User: The target is a START-like domain-containing protein from Cytophagales.

Target sequence: MSKFEYNAEYEIRAAVKMVYPYIASPQGLEEWFADRVEVLNEKFLNIHWDNEQHMTKIVSQRNNSMIRFQFVESMDEAKTKAQKKDNNFLELKLNYSELTDTTYLLITDYSEMNDEEVLKELWDGLVETLREKLGA

Starting binder sequence: MESRFKREIYRLVRLWYRFGSPPSEEDAELIRAALSAARSGSEEDQERLLAELRRVMRRARRERAARR

This is the structural model for those sequences.
């Protein structure tokens, strides 16, 4: 089973505390990343794209710093397979430069997709929307 | 007002790469054309390419299910 890691970095001209809700809350993600985000419980979200539901588990989170989502088929899969096999996740991380009052969004995207050109165009477009929502 | 076709194109492509097989060369060309239309194309082109992208996505989803 092939894994492919895609990494990207974007400058966001907004304070970390303003950016973090957009990457780590249902309401924030709905502004740029997803059509709708439904909370199932403390650790599980349903992310909706094009009328399809995709279950994710929040596997790691540090306030104002990072969040990592793992995409799973079911809660049963999340309990057993996610611990053994960490091959479909998305990590969003924020680094702040005190010199320029500038936040950097770092994306680590593990999946079975290996077309970097497509991924770059996709993330460029998504982050452009994020910047618009932030007024940055 | 931002085009709803643009937003849907981006999200469909992400859905494909997250859950689909790597695209064939023809499918990759369609994806790139759809992304190009999302960035700088007309709404008519966006709508047309979105419809084509949906057809390809359904096929890719069926192929993934069949490999299980």
């Amino acid at each position: 089973m092939s894994k492919f890691e895609y990494n990207a970095e974007y400058e966001i001209r907004a304070a970390v505390k303003m950016v973090y809700p957009y990457i780590a809350s249902p309401q924030g993600l709905e502004e740029w990343f997803a059509d709708r985000v439904e909370v199932l419980n403390e650790k599980f979200l349903n992310i909706h794209w094009d009328n399809e539901q995709h279950m994710t588990k929040i596997v790691s989170q540090r306030n104002n710093s990072m969040i990592r989502f793992q995409f799973v088929e079911s809660m049963d899969e999340a309990k057993t397979k996610a611990q053994k096999k960490d091959n479909n996740f998305l990590e969003l991380k924020l680094n702040y430069s005190e010199l320029t009052d500038t936040t950097y969004l770092l994306i680590t995207d593990y999946s079975e997709m290996n077309d970097e050109e497509v991924l770059k165009e996709l993330w460029d477009g998504l982050v452009e929307t994020l910047r618009e929502k932030l007024g940055a | 007002m931002e085009s709803r076709f643009k937003r849907e194109i981006y999200r469909l492509v992400r859905l494909w790469y997250r859950f689909g097989s790597p695209p064939s060369e023809e499918d990759a060309e369609l994806i790139r054309a759809a992304l190009s239309a999302a960035r700088s194309g007309s709404e008519e082109d966006q709508e047309r390419l979105l419809a084509e992208l949906r057809r390809v996505m359904r096929r890719a989803r069926r192929e993934r299910a069949a490999r299980r």

Model: All structures and effects on binding described here are computed predictions, not laboratory measurements.

User: Does the F19A variant bind more tightly than the starting design?

Model: No, predicted binding is weaker. Phe19, in the binder's first helix, rests against the target's Trp49, His54 and Phe71. With alanine there is no reliable pose, probably because a methyl group cannot cover this aromatic patch.

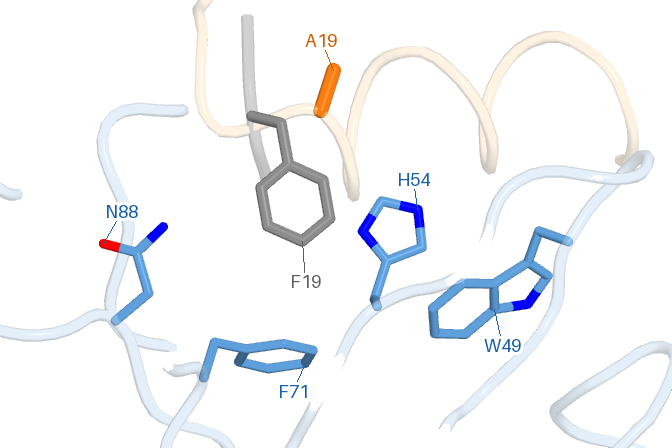
F19A near the target's Trp49, His54 and Phe71, with the old side chain gray, the new one orange and target residues blue. Only one of the repeated predictions is pictured each time, with dashes for its possible hydrogen bonds; the text follows the consensus of the predictions, so the two can differ.

User: Does Y10W tend to improve or spoil binding?

Model: It is predicted to spoil it. The binder's Tyr10, also in the first helix, lies on Leu122 and Gly125 of a target helix. Tryptophan leaves the placement uncertain; its larger ring system may fit that surface poorly.

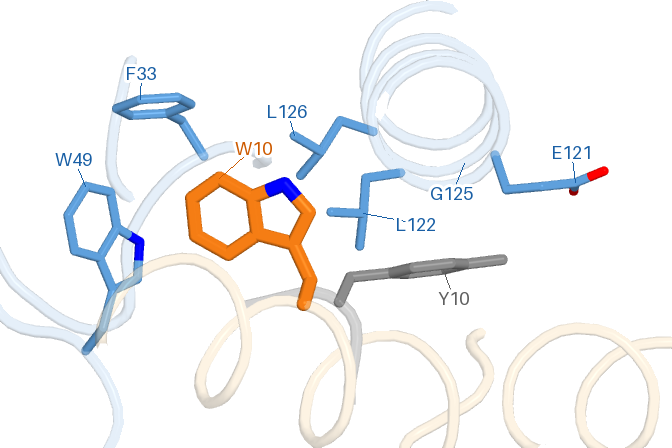
Y10W with the target's Leu122, Gly125 and Leu126.

User: Should Y10F/L12Q/R61K bind worse than the incumbent, our best design so far?

Model: Yes, it is expected to bind worse. Besides Tyr10's contacts, this touches the binder's Leu12, which meets the target's Asp50, and Arg61, which forms a salt bridge from the third helix to the target's Glu52. No dependable pose emerges, and no single mutation can be blamed.

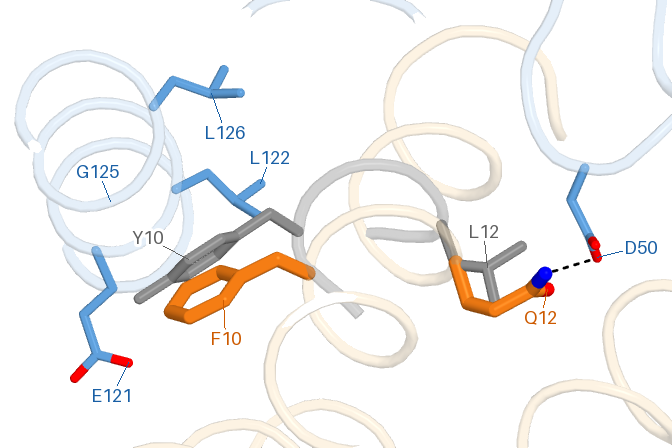
Y10F and L12Q with the target's Asp50, Leu122 and Gly125.

User: What would you anticipate from L15I?

Model: A predicted decline. The binder's Leu15 leans on the target's His54, and the variant cannot be placed with confidence. Isoleucine branches closer to the backbone, which may suit this spot less well despite its equal size.

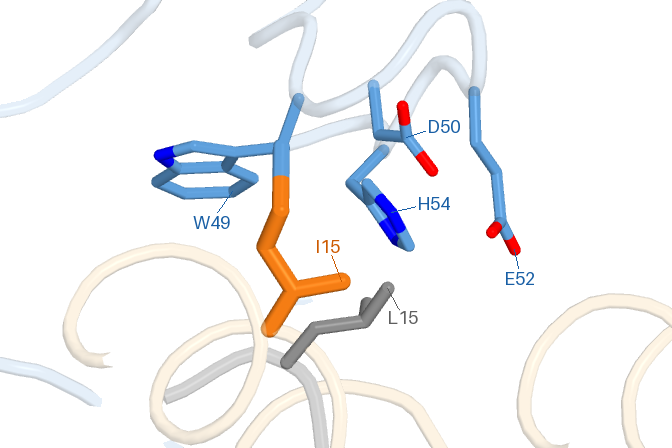
L15I with the target's Trp49, Glu52 and His54.

User: Does R18Q/P22M/A33R bind more tightly than the incumbent?

Model: Yes, it is predicted to, and it becomes the incumbent. The binder's Arg18 has a salt bridge to the target's Asp109 and hydrogen bonds to Asn88 and the Tyr110 backbone. Gln18 gives these up, keeps contact with Phe71 and adds Trp49. In the binder's loop, Pro22 only grazes the target's Glu112 and Met113, whereas Met22 settles against Met113. Binder position 33 makes no lasting contact either way. Added nonpolar packing may outweigh the losses, but the mutations share the credit.

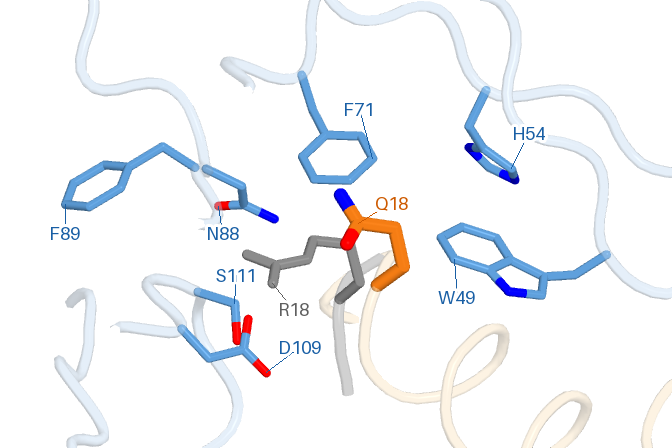
R18Q with the target's Trp49, Phe71, Asn88 and Asp109.

User: Is Y10R likely to help or hurt?

Model: It is predicted to hurt badly. In the new incumbent, Tyr10 covers the target's Leu122, Gly125 and Leu126. Arginine yields no trustworthy pose, plausibly because a flexible, charged chain replaces a flat ring on a nonpolar surface.

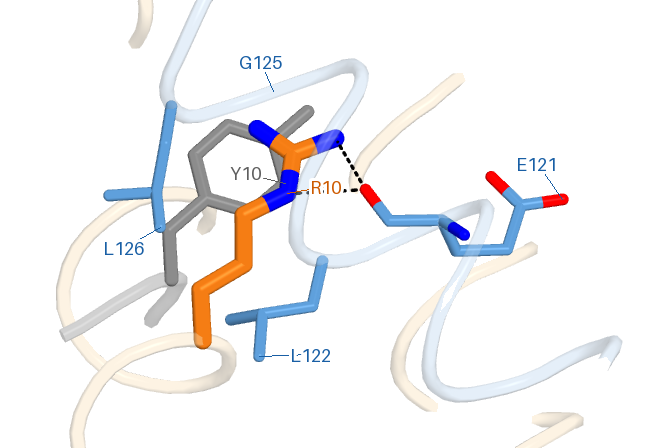
Y10R with the target's Leu122, Gly125 and Leu126.

User: Should R11K/S21G/A28L bind worse than the incumbent?

Model: No, it is expected to bind better, and all three mutations carry forward. The binder's Lys11 keeps Arg11's salt bridge to the target's Asp35 and its contact with Ala34, trading Trp49 and a hydrogen bond to the Glu30 backbone for Phe33. Binder residues Ser21 and Ala28 have no steady partners; Gly21 brushes the target's Glu112, and Leu28, in the second helix, reaches Met113. The binder's Tyr17 also gains a hydrogen bond to Asp109. Covering Met113 may help, though this variant cannot isolate that effect.

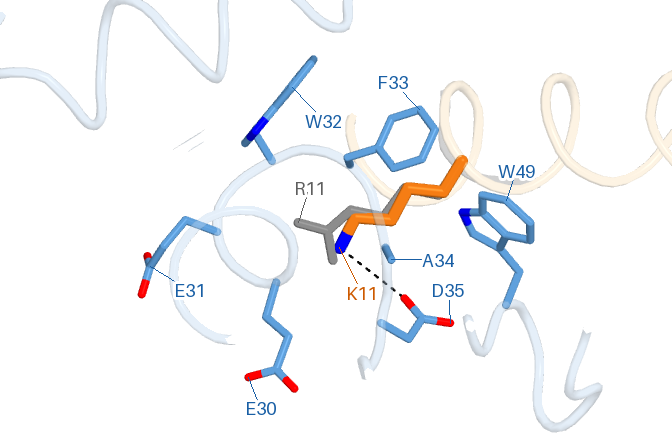
R11K with the target's Glu30, Phe33, Ala34, Asp35 and Trp49.

User: What would you expect from Y10R/R61A/R64K?

Model: A decline in predicted binding. The binder's Arg10 touches the target's Leu122 and Gly125 but misses Leu126, and Ala61 forfeits the salt bridge to Glu52. Binder position 64 stays out of steady contact. Either loss could contribute.

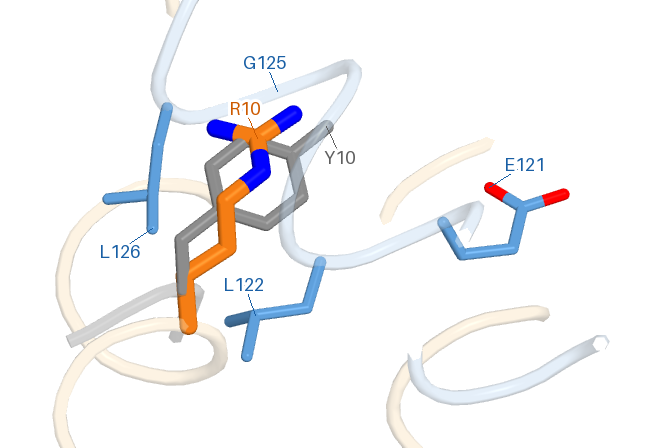
Y10R with the target's Glu121, Leu122, Gly125 and Leu126.

User: Does Y10F/Y17L/R54E bind more tightly than the incumbent?

Model: No, predicted binding is far weaker. The binder's Phe10 preserves the tyrosine's contacts, so suspicion falls on the other mutations. Leu17 still meets the target's Met113 and Leu119 but loses Ser111, Leu122 and the hydrogen bond to Asp109. In the binder's third helix, Glu54 abandons Arg54's salt bridge to the target's Asp50 and may repel it.

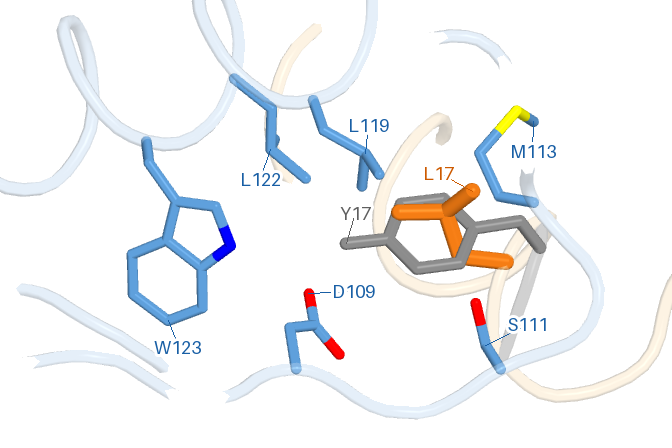
Y17L with the target's Asp109, Ser111, Met113, Leu119 and Leu122.

User: Would Y10S/Q18V/P23F improve or spoil binding?

Model: It is predicted to spoil it, and the pose shifts. The binder's Ser10 scarcely reaches the target's Leu122. Val18 moves to His54, losing Gln18's contacts with Phe71 and Asn88, including a backbone hydrogen bond. In the binder's loop, Phe23 meets Met113 as proline does. The smaller side chains may anchor the first helix less well.

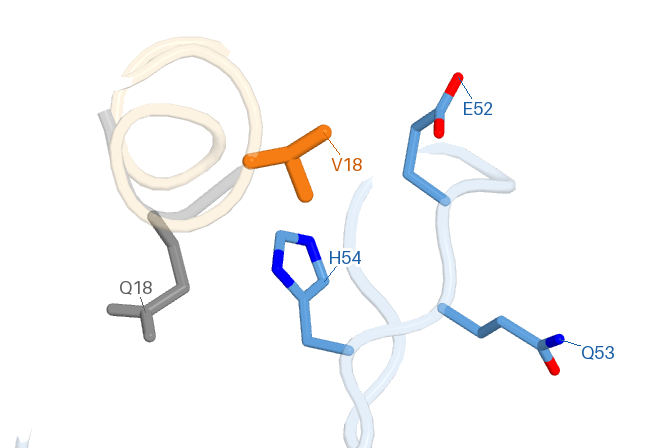
Q18V with the target's Glu52, Gln53 and His54, the old binder laid onto the new pose.

User: Should L15I/M22W/R58M bind worse than the incumbent?

Model: Yes, far worse in the prediction. The binder's Ile15 keeps the target's Trp49 but loses His54. Trp22 lies along Glu112, Met113 and Asn114 without Met22's backbone hydrogen bond to Glu112, and Met58 drops Arg58's salt bridge to Asp50. L15I is unfavorable alone in the starting design, but all three may contribute here.

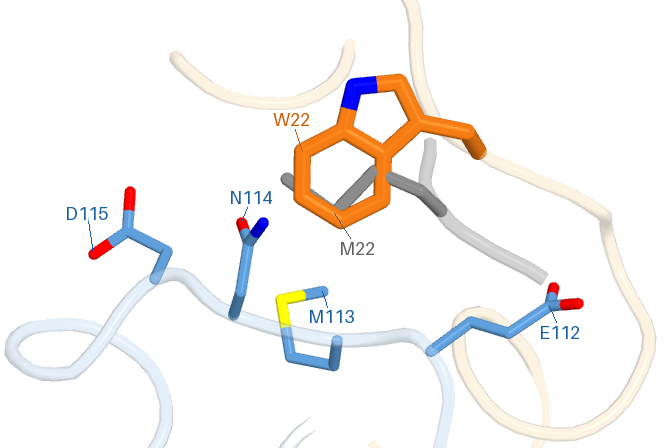
M22W with the target's Glu112, Met113 and Asn114.

User: What outcome would you anticipate for Y10M/G21Y/L35H?

Model: A steep predicted decline, with no well-defined pose. The binder loses its ring over the target's Leu122, Gly125 and Leu126, its flexible loop glycine near Glu112, and its second-helix leucine against Val118. Each change could plausibly disturb the fit.

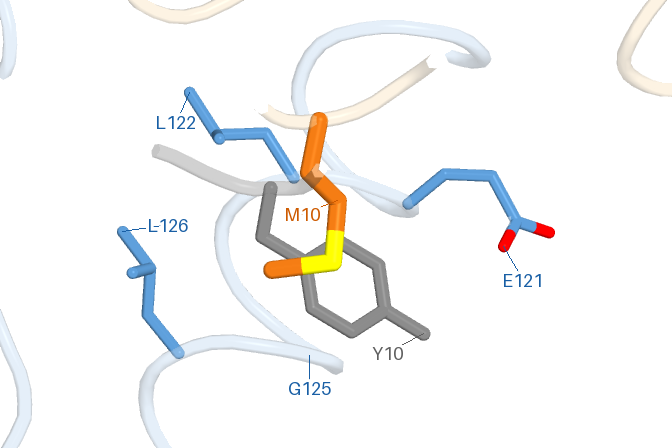
Y10M with the target's Leu122, Gly125 and Leu126.

User: Does Y10H/K11R/F19L bind more tightly than the incumbent?

Model: No, computed binding is much weaker, and the binder's position is unresolved. His10 is smaller and more polar than tyrosine, and Leu19 offers no ring to the target's Trp49, His54 and Phe71. Since Arg11 can pair with the target's Asp35 in the starting design, the aromatic replacements seem likelier causes.

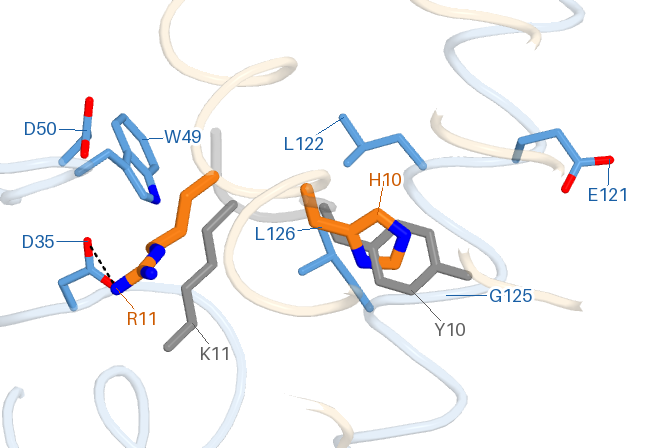
K11R and Y10H with the target's Asp35, Trp49, Leu122 and Gly125.

User: Does R7K/Y10N/F19Y tend to help or harm binding?

Model: It is predicted to harm it greatly. The binder's Lys7 loses Arg7's contact with the target's Thr129, and Asn10 only skims the surface tyrosine covers. Tyr19 leaves Trp49, His54 and Phe71 and just brushes Glu52. Its hydroxyl may be unwelcome in that patch, though the effects cannot be separated.

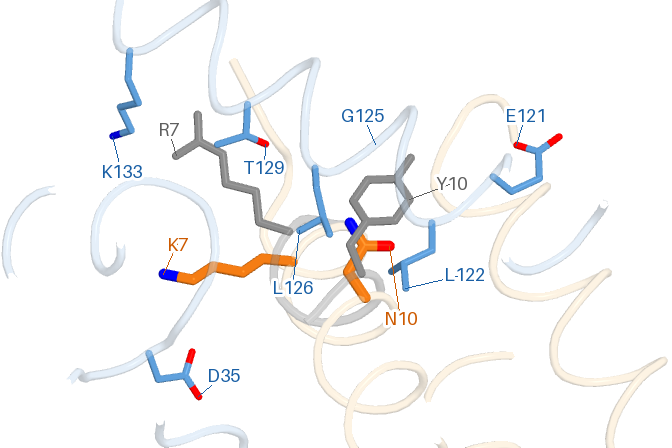
Y10N and R7K with the target's Leu122, Gly125, Leu126 and Thr129.

User: Should L12M/R14E/S36P bind worse than the incumbent?

Model: Yes, it is expected to be far worse, with no convincing pose. The binder's Arg14 sits against the target's Phe33, Leu122 and Trp123 and pairs with Asp109. Glutamate would put a negative charge among nonpolar groups and near another acid. Proline at binder position 36, on the fringe near Glu121, could distort the second helix, while Met12 alters the contact with Asp50.

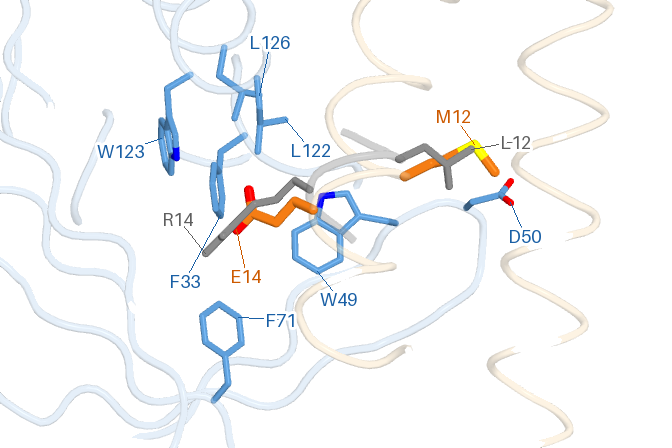
R14E and L12M with the target's Phe33, Asp50, Leu122 and Trp123.

User: What would you expect from V13E?

Model: A large predicted decline. The binder's Val13 nestles against the target's Leu122, and the variant has no secure placement. Burying a carboxylate against leucine would probably cost hydration with little in return.

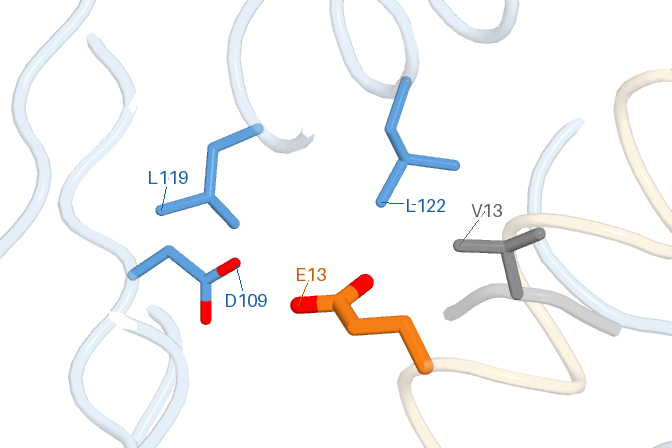
V13E with the target's Asp109, Leu119 and Leu122, the variant laid onto the earlier design's pose.

User: Does Y10T bind more tightly than the incumbent?

Model: No, predicted binding is far weaker. The binder's Thr10 reaches the target's Leu122 and Leu126 but not Gly125, and Lys11 slips off Phe33 and Ala34. Glycine leaves an open spot on a helix, which a ring can probably cover better than a short side chain.

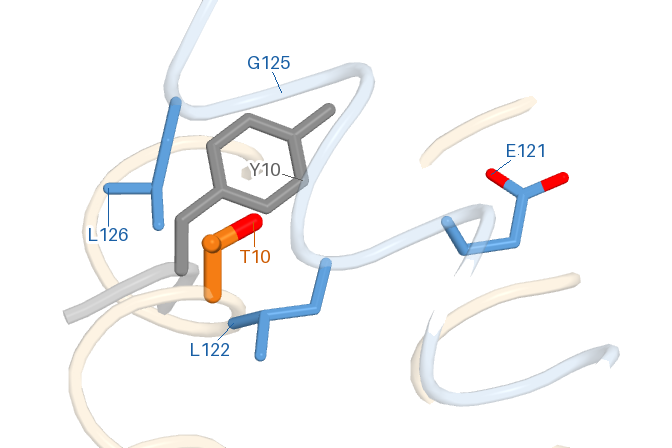
Y10T with the target's Leu122, Gly125 and Leu126.

User: Would L28N improve or spoil binding?

Model: It is predicted to spoil it severely. The binder's Leu28 rests on the target's Met113, and asparagine, similar in size but polar, gives no reliable pose. This suggests that nonpolar contact matters here.

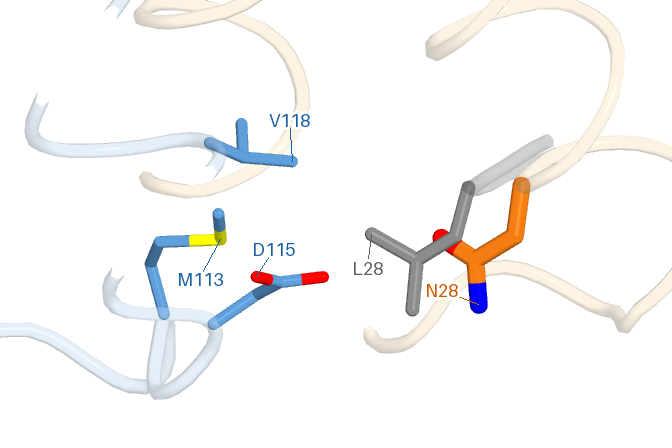
L28N with the target's Met113, Asp115 and Val118.

User: Should R14F bind worse than the incumbent?

Model: No, it is expected to bind far better, and it takes over as incumbent. The binder's Phe14 gives up the salt bridge to the target's Asp109, keeps Phe33, Leu122 and Trp123, and adds Trp49 and Phe71. The binder's Gln18 now hydrogen-bonds to Asp109 and gains a hydrogen bond to Asn88. This largely aromatic pocket apparently prefers a ring to a charge, with glutamine perhaps compensating at Asp109.

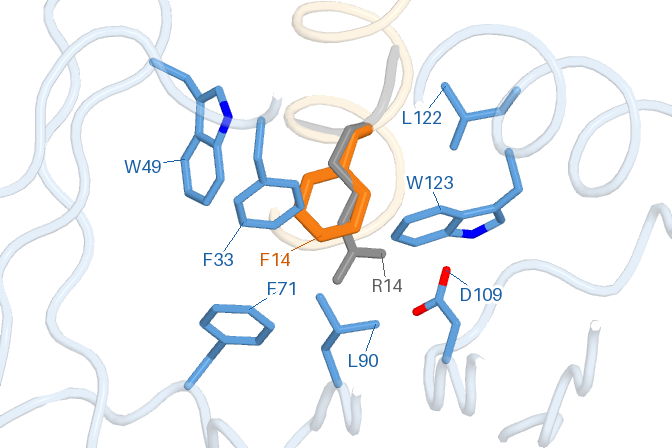
R14F with the target's Phe33, Trp49, Phe71, Asp109, Leu122 and Trp123.

User: Which design is best overall?

Model: The one carrying R11K/R14F/R18Q/S21G/P22M/A28L/A33R. It is predicted to bind far better than the start, with a confidently modelled interface.

Final binder sequence: MESRFKREIYKLVFLWYQFGGMPSEEDLELIRRALSAARSGSEEDQERLLAELRRVMRRARRERAARR

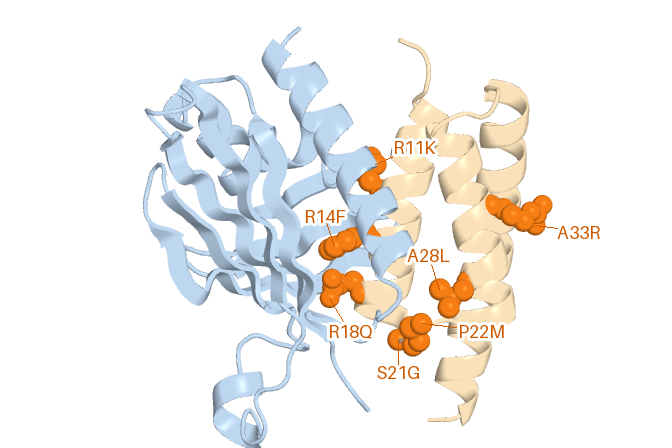
The final complex, with the target pale blue, the binder pale orange and side chains that differ from the start as orange spheres.

User: What does this target want from a binder?

Model: The predictions favor a first helix with a nonpolar, aromatic face. Phenylalanine at binder position 14 fills the pocket formed by the target's Phe33, Trp49, Phe71, Leu122 and Trp123. The binder's Phe19 and Leu15 cover Trp49 and His54, while Tyr10 and Val13 lie on the target helix around Leu122. The binder's Met22, Pro23 and Leu28 gather around the target's Met113, with the clearest evidence for a nonpolar residue at 28.

The favored design also meets the target's Asp109 with neutral hydrogen-bonding groups, Tyr17 and Gln18. Its Lys11, Arg54, Arg58 and Arg61 pair with the target's Asp35, Asp50 and Glu52, although none of these is tested alone.

The predictions argue against charge at binder positions 13 and 14, a polar residue at 28, isoleucine at 15 and shrinking Phe19. At position 10, tryptophan, arginine and threonine each do worse than tyrosine; phenylalanine can keep the contacts, but appears only alongside other mutations.